# Designing an antibody against an alphaproteobacterial protein

The target is a protein of unassigned function from Alphaproteobacteria.

Target sequence: MPYTLQRLAAGSYDLLLDGDVVGSVVRSLSKGGDVRGWYAELLEAAPPLPAPFTQEAHRFDTLDDTLAWLGGAQIEGGV

Starting antibody Fv, with each chain numbered sequentially: VH: QVQLVQSGAEVKKPGASVKVSCKAFGYTFTRYGIHWVRQAPGQGLEWVGWINPNSGGTNYAQKFQGRVTMTRDTSISTAYMELSRLRSDDTAVYYCARHDGKLEPLDIWGQGTMVTVSS VL: DIQMTQSPSSVSASVGDRVTIACRASESIDKYLNWYQQRPGKAPQLLIYAATKLQSGVPSRFSGSGSGTDFTLTINSLQPEDFATYYCQQAWQDPFTFGGGTKLEIK

The predicted pose of the binder on its target:
């Protein structure tokens, strides 16, 4: 199923599946302002989880890796 | 060619409102964000806010909260910025600019719309 | 809000010179730093994004460097069309904020 992202602000996106908000993709920072990672997170972690999720949250080094893991998710209205 | 074309110059009195349009050409309007940036005469650039043309969601700089409204009409690929209760220090050139949300640059700018507020 | 400080506020230089312009962020913005050129009476134009990436159509004499808080725009072999005002801008968080500008003048 194709996911899409809608930008809410720099580093913060709603995660949509079939037009419904199911979670978020967010940038997490260290105290010094360095990027700790990008997290794809579900609003609800009750099984069955939508593929490719196997748990409530998954961490990635970059936004590109996150988008690829979501099956090539597109950022709408903010590309 | 990809471009943003803005409405013409406006002269307004204090207390009035102005609505500036920004029409997109040569790309899928709903795929890119639209930002509004202003520049008072002889001054630098100031971010006013942003609209997601796909969702209609907006975010405004704090100093404009309550006075600015950003909208769009996707059927004509046009974004709008309306600024109300104008005062003389709102005199500026207002630009719209296209936003690549993944990399975050403002890569295409409109030609600007001069808004003059004088009594 | 992230404040952006540019220096110098103006610089006078000759055609053929190498010019550097500095930009400092009040907190880390990683690589999310853009540079714009604004010629008198014209809209700004994107030169460099993600601190170091040259926008399509921009001459190779322009380059950007830096990450974190300290960034530099360099113009090698200055040309007559390069006399303009240059702005840095952080794209790390809303609201986007701009440096105060650096006016590049002939001589």
């Amino acid at each position: 199923m194709p996911y899409t992202l809608q930008r809410l602000a720099a580093g913060s996106y709603d995660l949509l599946l079939d037009g419904d908000v199911v979670g978020s993709v967010v940038r997490s920072l260290s105290k010094g302002g360095d990027v700790r990672g990008w997290y794809a997170e579900l609003l609800e972690a009750a099984p069955p989880l939508p593929a490719p999720f196997t748990q409530e949250a998954h961490r990635f080094d970059t936004l590109d890796d996150t988008l690829a893991w979501l099956g090539g998710a597109q950022i709408e209205g903010g590309v | 060619q990809v471009q943003l074309v803005q409405s013409g110059a406006e002269v307004k009195k204090p207390g009035a409102s102005v609505k500036v349009s920004c029409k997109a050409f040569g790309y899928t309007f709903t795929r890119y964000g639209i930002h509004w940036v202003r520049q008072a005469p002889g001054q630098g650039l100031e971010w006013v806010g942003w609209i997601n043309p796909n969702s209609g969601g907006t975010n405004y700089a704090q100093k404009f909260q309550g006075r600015v409204t950003m909208t769009r009409d996707t059927s004509i690929s046009t974004a709008y910025m309306e600024l109300s209760r104008l005062r003389s220090d709102d005199t500026a050139v207002y630009y719209c600019a296209r936003h690549d949300g993944k990399l975050e640059p403002l890569d295409i700018w409109g030609q600007g719309t001069m808004v003059t507020v004088s009594s | 809000d992230i404040q952006m400080t540019q220096s110098p506020s103006s610089v006078s230089a000759s055609v053929g010179d190498r010019v550097t312009i500095a930009c400092r962020a009040s907190e880390s913005i990683d690589k999310y730093l853009n540079w714009y050129q604004q010629r008198p009476g014209k809209a700004p134009q994107l030169l460099i994004y993600a601190a170091t990436k040259l926008q399509s159509g921009v001459p190779s004499r322009f380059s950007g460097s830096g990450s974190g808080t300290d960034f530099t725009l360099t113009i090698n072999s200055l040309q007559p069309e390069d006399f303009a005002t240059y702005y840095c801008q952080q794209a790390w968080q809303d609201p986007f904020t701009f440096g105060g500008g650096t006016k590049l003048e002939i001589k």

All structures and binding effects described here are computed predictions, and none was measured in an experiment.

## Round 1

What happens on changing heavy Arg31 to Tyr (CDR-H1), heavy Lys102 to Ser (CDR-H3) and light Gln93 to Ile (CDR-L3)?

The modelled interaction gets weaker, so the starting design remains the parent, the design on which new mutations are made. The variant gives up two positive charges and a polar amide. Neither antibody can be placed reliably on the target, so contacts cannot explain the difference.

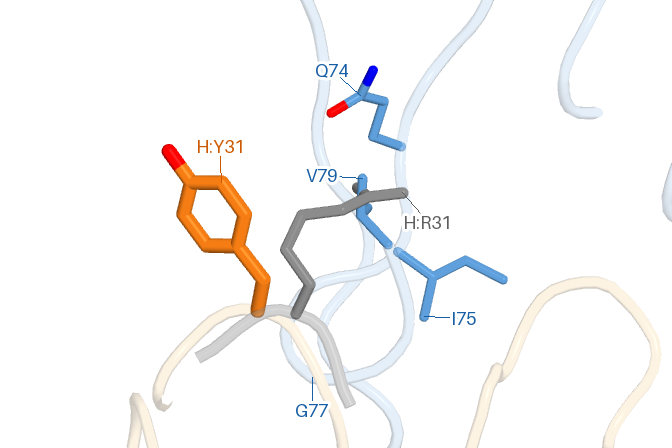
Heavy Arg31 to Tyr, with the old side chain in gray, the new one in orange and target Gln74, Ile75, Gly77 and Val79 in blue. The close-ups each come from a single predicted structure, whose polar contacts are dashed; the text counts only contacts that most of the models share.

## Round 2

How does heavy Arg31 to Lys fare alongside heavy Gly101 to Met and Pro105 to Lys, both in CDR-H3?

Together they strengthen the modelled interaction, and this variant becomes the parent. A defined pose emerges: heavy Lys31 forms a backbone-to-backbone hydrogen bond with target Gly78, and heavy Met101 lies against target Arg7, offering a nonpolar surface that glycine lacks. Heavy Lys105 makes no lasting target contact, though replacing proline could alter the loop's shape. No single mutation can take the credit.

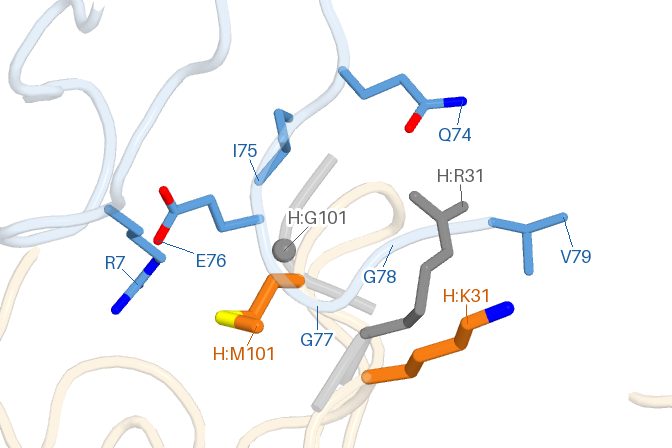
Heavy Arg31 to Lys and Gly101 to Met, with target Arg7 and Gln74 through Val79.

## Round 3

What follows from heavy Thr30 to His in CDR-H1, with heavy Asn54 to Tyr and Ser55 to Leu in CDR-H2?

The result is a weaker modelled interaction, and the parent stays. In the parent, heavy Thr30 grazes target Gly77, heavy Asn54 hydrogen-bonds to target Glu76, and heavy Ser55 rests against target Gln6. Bulkier side chains may fit this polar patch poorly, but the variant's placement is too uncertain to tell.

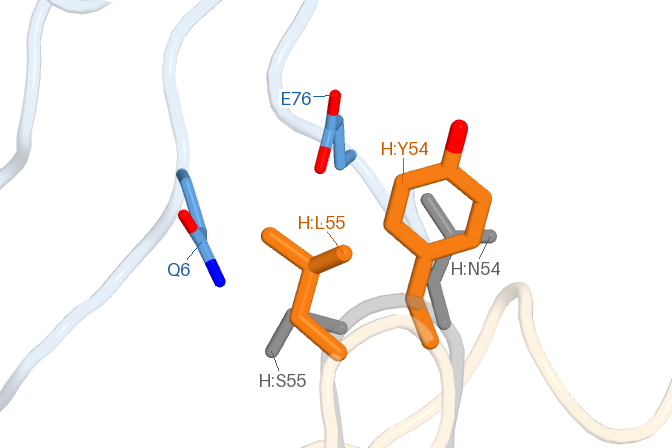
Heavy Asn54 to Tyr and Ser55 to Leu, with target Gln6 and Glu76.

## Round 4

How does the design respond to heavy Lys102 to Gly and Glu104 to Arg in CDR-H3?

Its modelled interaction becomes much weaker, and both mutations are dropped. The parent's heavy Lys102 leans on target Ile75, while heavy Glu104 forms a salt bridge with target Arg7. Glycine removes the packing side chain, and arginine would put one positive charge beside another. Either could explain why no reliable pose remains.

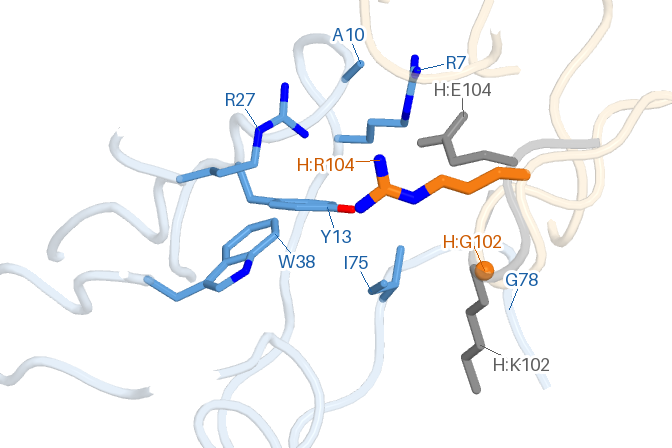
Heavy Lys102 to Gly and Glu104 to Arg, overlaid on the parent's pose, with target Arg7, Tyr13 and Ile75.

## Round 5

What does light Trp92 to Phe, in CDR-L3, do by itself?

The modelled interaction is essentially unchanged, and the parent keeps its tryptophan. Both aromatic residues sit against target Arg27, Leu29 and Val35, and both hydrogen-bond to that arginine through their backbone. The smaller ring appears sufficient for this patch.

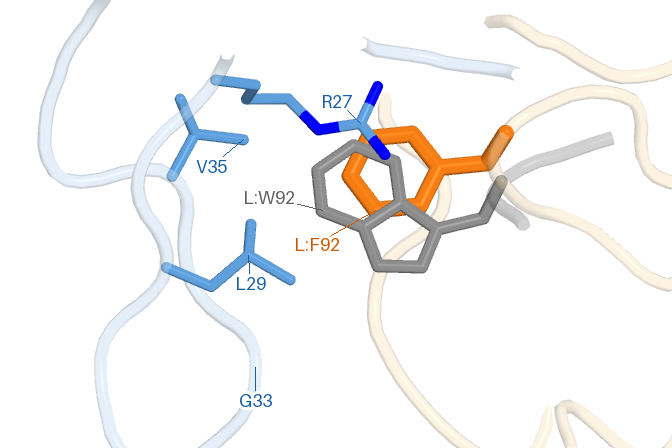
Light Trp92 to Phe, with target Arg27, Leu29, Gly33 and Val35.

## Round 6

What is the effect of light Asp94 to Gly, also in CDR-L3?

It weakens the modelled interaction and is not kept. Light Asp94 forms a salt bridge with target Arg7 and touches target Ala9, whereas the glycine variant cannot be positioned with confidence. Losing the carboxylate is a likely cause, and a more flexible loop may contribute.

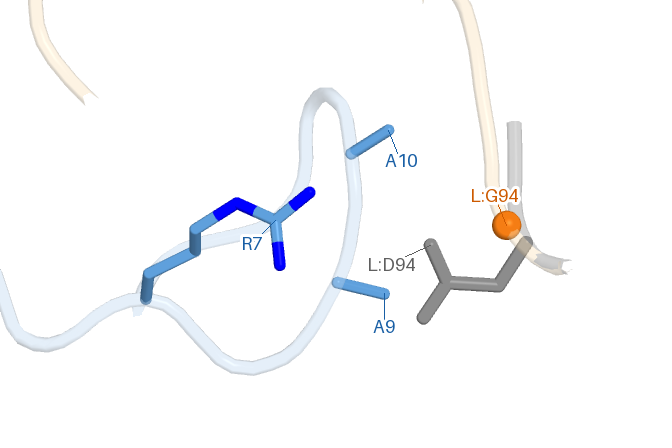
Light Asp94 to Gly, overlaid on the parent's pose, with target Arg7, Ala9 and Ala10.

## Round 7

What if light Trp92 to Phe is paired with light Asp94 to Glu?

The modelled interaction gets stronger, and both mutations pass into the new parent. Light Glu94 retains the salt bridge to target Arg7 and the contact with Ala9, and adds a hydrogen bond to the backbone of target Ala10. Light Phe92 holds on to target Arg27 and Leu29 but leaves Val35.

Elsewhere, heavy Asn52 gains a hydrogen bond to the backbone of target Arg7, and target Gly77 now meets heavy Tyr32 and bonds to the backbone of heavy Lys31. Since the phenylalanine alone made little difference, glutamate's longer reach is the likelier source of the gain.

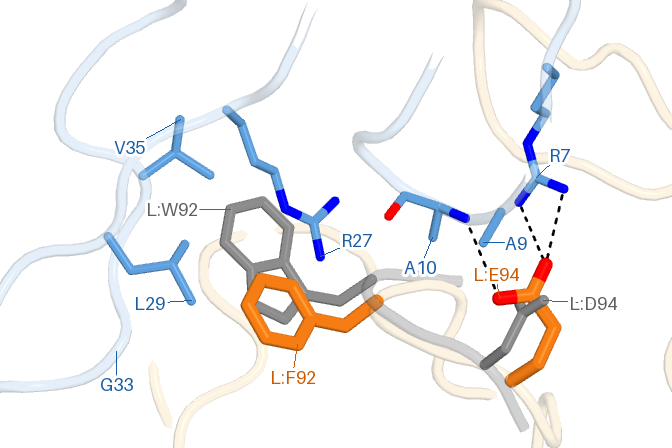
Light Trp92 to Phe and Asp94 to Glu, with target Arg7, Ala9, Ala10, Arg27 and Leu29.

## Round 8

What comes of heavy Lys31 to Leu and Met101 to Gln, together with light Asp30 to Phe in CDR-L1?

A far weaker modelled interaction results, with no dependable pose, so the parent is retained. There, heavy Lys31 and Met101 both make backbone hydrogen bonds with target Gly77. The methionine also nestles against target Arg7 and Gly77, and its backbone bonds to target Tyr13.

Light Asp30 lies close to the like-charged target Asp34, but also contacts target Val35 and hydrogen-bonds to its backbone. Any relief from charge repulsion seems outweighed by losses that cannot be assigned to one mutation.

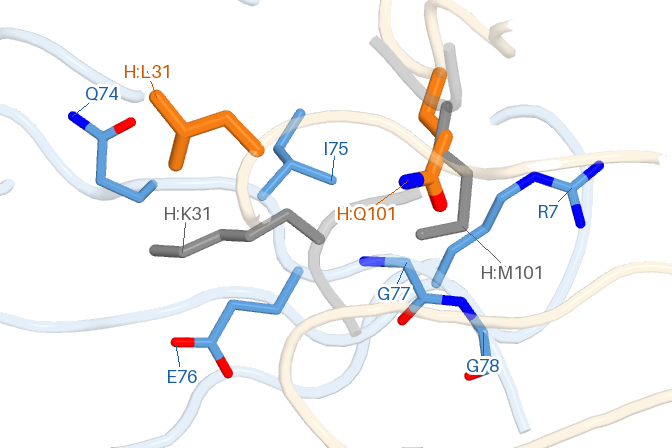
Heavy Met101 to Gln and Lys31 to Leu, with target Arg7 and Gln74 through Gly78.

## Round 9

How does light Glu94 to Tyr compare with the parent?

The modelled interaction weakens sharply, so glutamate stays. It pairs with target Arg7, touches Ala9 and bonds to the Ala10 backbone. Tyrosine cannot form the salt bridge, and its ring may crowd the site, which could explain why the variant has no clear placement.

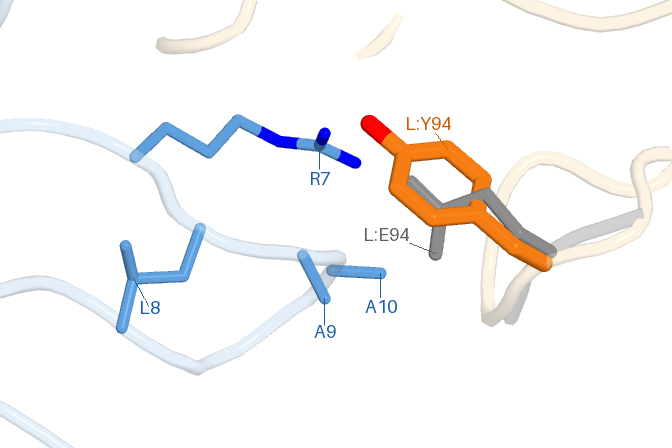
Light Glu94 to Tyr, overlaid on the parent's pose, with target Arg7 through Ala10.

## Round 10

What happens with heavy His99 to Leu, in CDR-H3?

This mutation makes the modelled interaction stronger and is carried forward. Leucine lies against target Arg7, just as histidine did. Around it, heavy Glu104 gains contact with target Ala10 while light Phe96 loses it, and light Tyr32 now meets target Arg27. A nonpolar side chain may better suit the hydrocarbon stem of target Arg7, or may help the neighbouring loops settle.

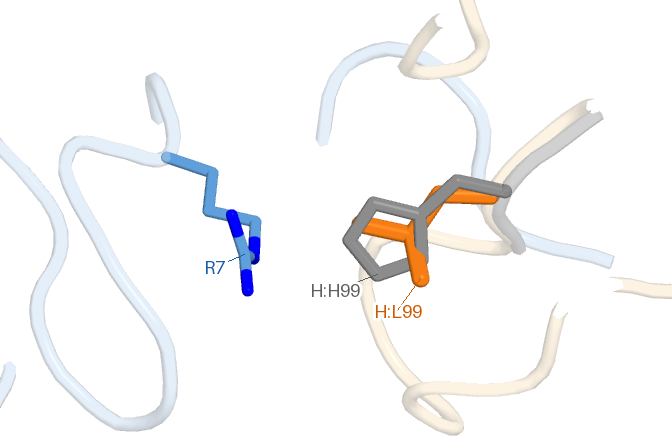
Heavy His99 to Leu, with target Arg7.

## Round 11

What do heavy Ser55 to Thr and light Glu94 to Asp do together?

They leave the modelled interaction weaker, and neither is adopted. Heavy Thr55 still touches target Gln6, but heavy Asn54 loses its hydrogen bond to that residue. Light Asp94 preserves the salt bridge with target Arg7 while losing the Ala9 contact and the bond to Ala10. This fits a preference for the longer acid, although the threonine may share responsibility.

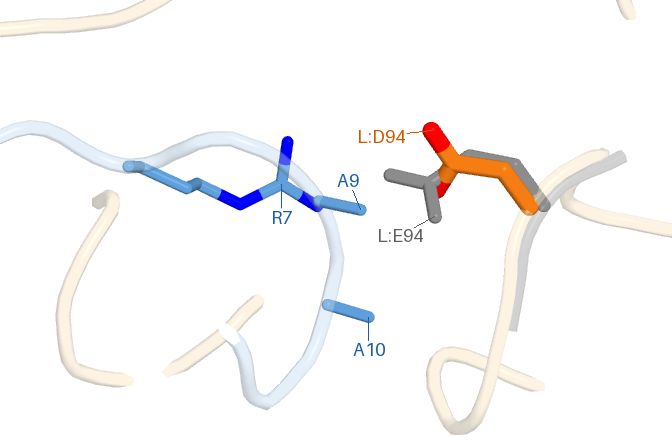
Light Glu94 to Asp, with target Arg7, Ala9 and Ala10.

## Round 12

Where does light Tyr32 to Asp in CDR-L1, combined with light Glu94 to Val, take the design?

The modelled interaction gets much weaker, and the parent stands. Light Tyr32 had offered its ring to target Arg27, and light Glu94 had engaged target Arg7, Ala9 and Ala10. Valine's side chain can supply neither a salt bridge nor a hydrogen bond. Losing the ring may matter too, but the variant's pose is unresolved and the two effects cannot be separated.

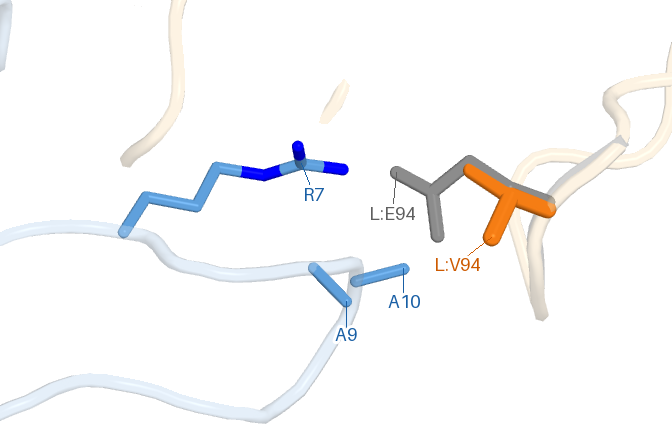
Light Glu94 to Val, overlaid on the parent's pose, with target Arg7, Ala9 and Ala10.

## Round 13

What results from heavy Thr30 to Arg plus heavy Glu104 to Ala?

The pair greatly weakens the modelled interaction and is set aside. In the parent, heavy Thr30 only brushes target Glu76, whereas heavy Glu104 forms a salt bridge with target Arg7 and rests on Ala10. The missing acid is therefore the more plausible cause, though there is no trustworthy pose in which to check the new arginine.

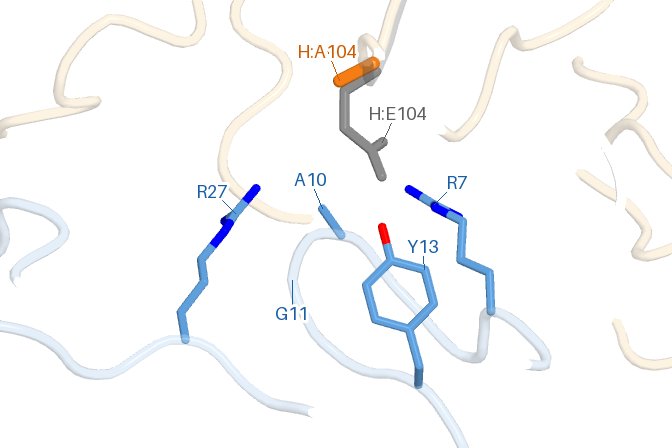
Heavy Glu104 to Ala, overlaid on the parent's pose, with target Arg7, Ala10, Tyr13 and Arg27.

## Round 14

How does heavy Glu104 to Arg fare alone?

The modelled interaction is far weaker, so the parent is unchanged. Reversing this one charge removes a salt-bridge partner of target Arg7 and is enough to leave the antibody without a settled pose. Repulsion and bulk may add to the cost, but the previous round suggests that losing the acid matters in itself.

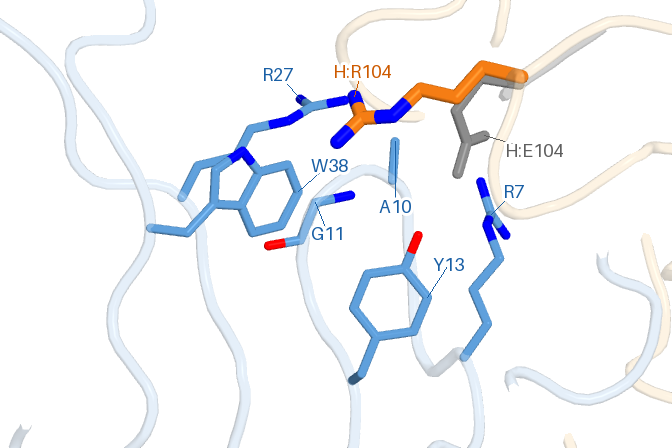
Heavy Glu104 to Arg, overlaid on the parent's pose, with target Arg7, Ala10, Arg27 and Trp38.

## Round 15

What about heavy Lys102 to Ser as a single mutation?

It makes the modelled interaction much weaker, and lysine is kept. In the current parent, this lysine lies along target Ile75 and forms a salt bridge with target Asp64, in a helix. Short, neutral serine probably does neither job, and the variant cannot be placed reliably. Losing the lysine may also have contributed in rounds 1 and 4.

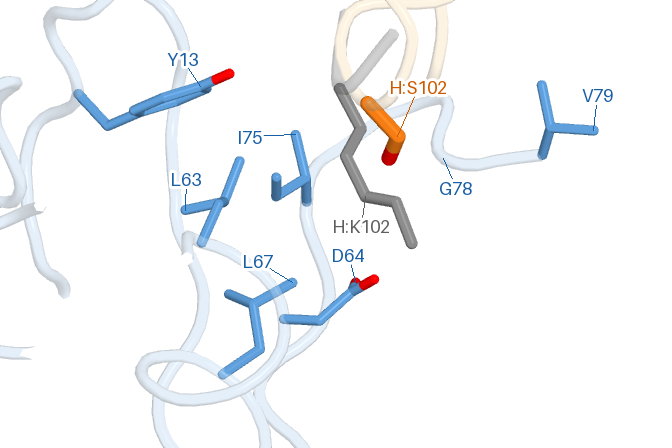
Heavy Lys102 to Ser, overlaid on the parent's pose, with target Leu63, Asp64, Leu67 and Ile75.

## Round 16

What is the outcome of heavy Glu104 to Leu with light Phe92 to Asn?

The modelled interaction weakens greatly, and both are discarded. Leucine cannot replace the acid's salt bridge with target Arg7, and asparagine lacks the ring that covered target Arg27 and Leu29. Both losses could contribute, and the variant's uncertain placement does not distinguish them.

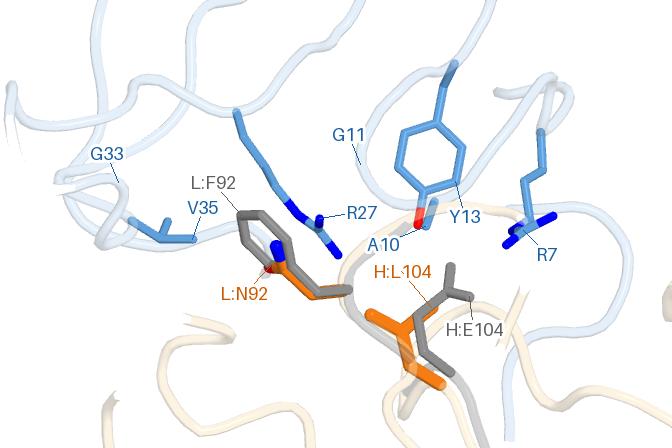
Light Phe92 to Asn and heavy Glu104 to Leu, overlaid on the parent's pose, with target Arg7, Ala10, Arg27 and Val35.

## The final design and what the target wants

The best design is the parent from round 10. It carries heavy Arg31 to Lys, His99 to Leu, Gly101 to Met and Pro105 to Lys, with light Trp92 to Phe and Asp94 to Glu. Its modelled interaction is much stronger than the starting design's, and its interface is predicted with moderate confidence.

Final sequence: VH: QVQLVQSGAEVKKPGASVKVSCKAFGYTFTKYGIHWVRQAPGQGLEWVGWINPNSGGTNYAQKFQGRVTMTRDTSISTAYMELSRLRSDDTAVYYCARLDMKLEKLDIWGQGTMVTVSS VL: DIQMTQSPSSVSASVGDRVTIACRASESIDKYLNWYQQRPGKAPQLLIYAATKLQSGVPSRFSGSGSGTDFTLTINSLQPEDFATYYCQQAFQEPFTFGGGTKLEIK

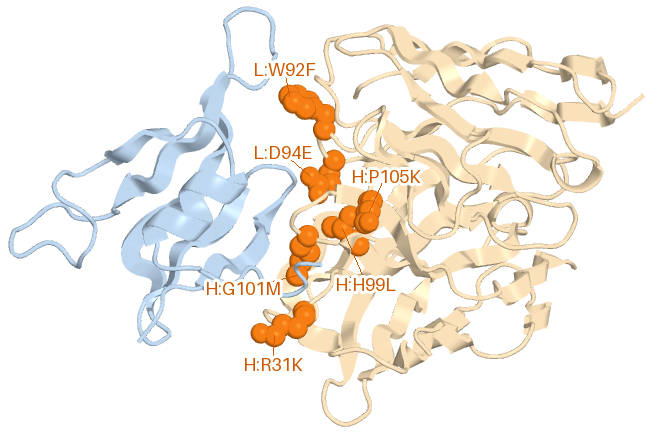
The whole final complex, with the target in pale blue, the antibody in pale orange and the side chains that differ from the start as orange spheres.

The predictions favor a binder organized around target Arg7. Heavy Glu104 and light Glu94 pair with its charge, while heavy Trp50, Leu99 and Met101 supply nonpolar packing. At light position 94, glutamate appears preferable to aspartate, probably because it also reaches the backbone of target Ala10.

Around this centre, they favor a long, positive side chain at heavy position 102 for target Asp64 and Ile75, and accept either phenylalanine or tryptophan at light position 92 against target Arg27 and Leu29. Polar residues complete the interface: heavy Lys31 pairs with target Glu76 in the final model, heavy Asn54 and Ser55 meet target Gln6, and light Ser28 and Asp30 hold the target loop from Gly33 to Val35.

The predictions argue most clearly against removing either acid beside target Arg7 or shortening heavy Lys102. Bulkier residues at heavy positions 54 and 55 also look unfavorable, though that evidence comes only from combined mutations.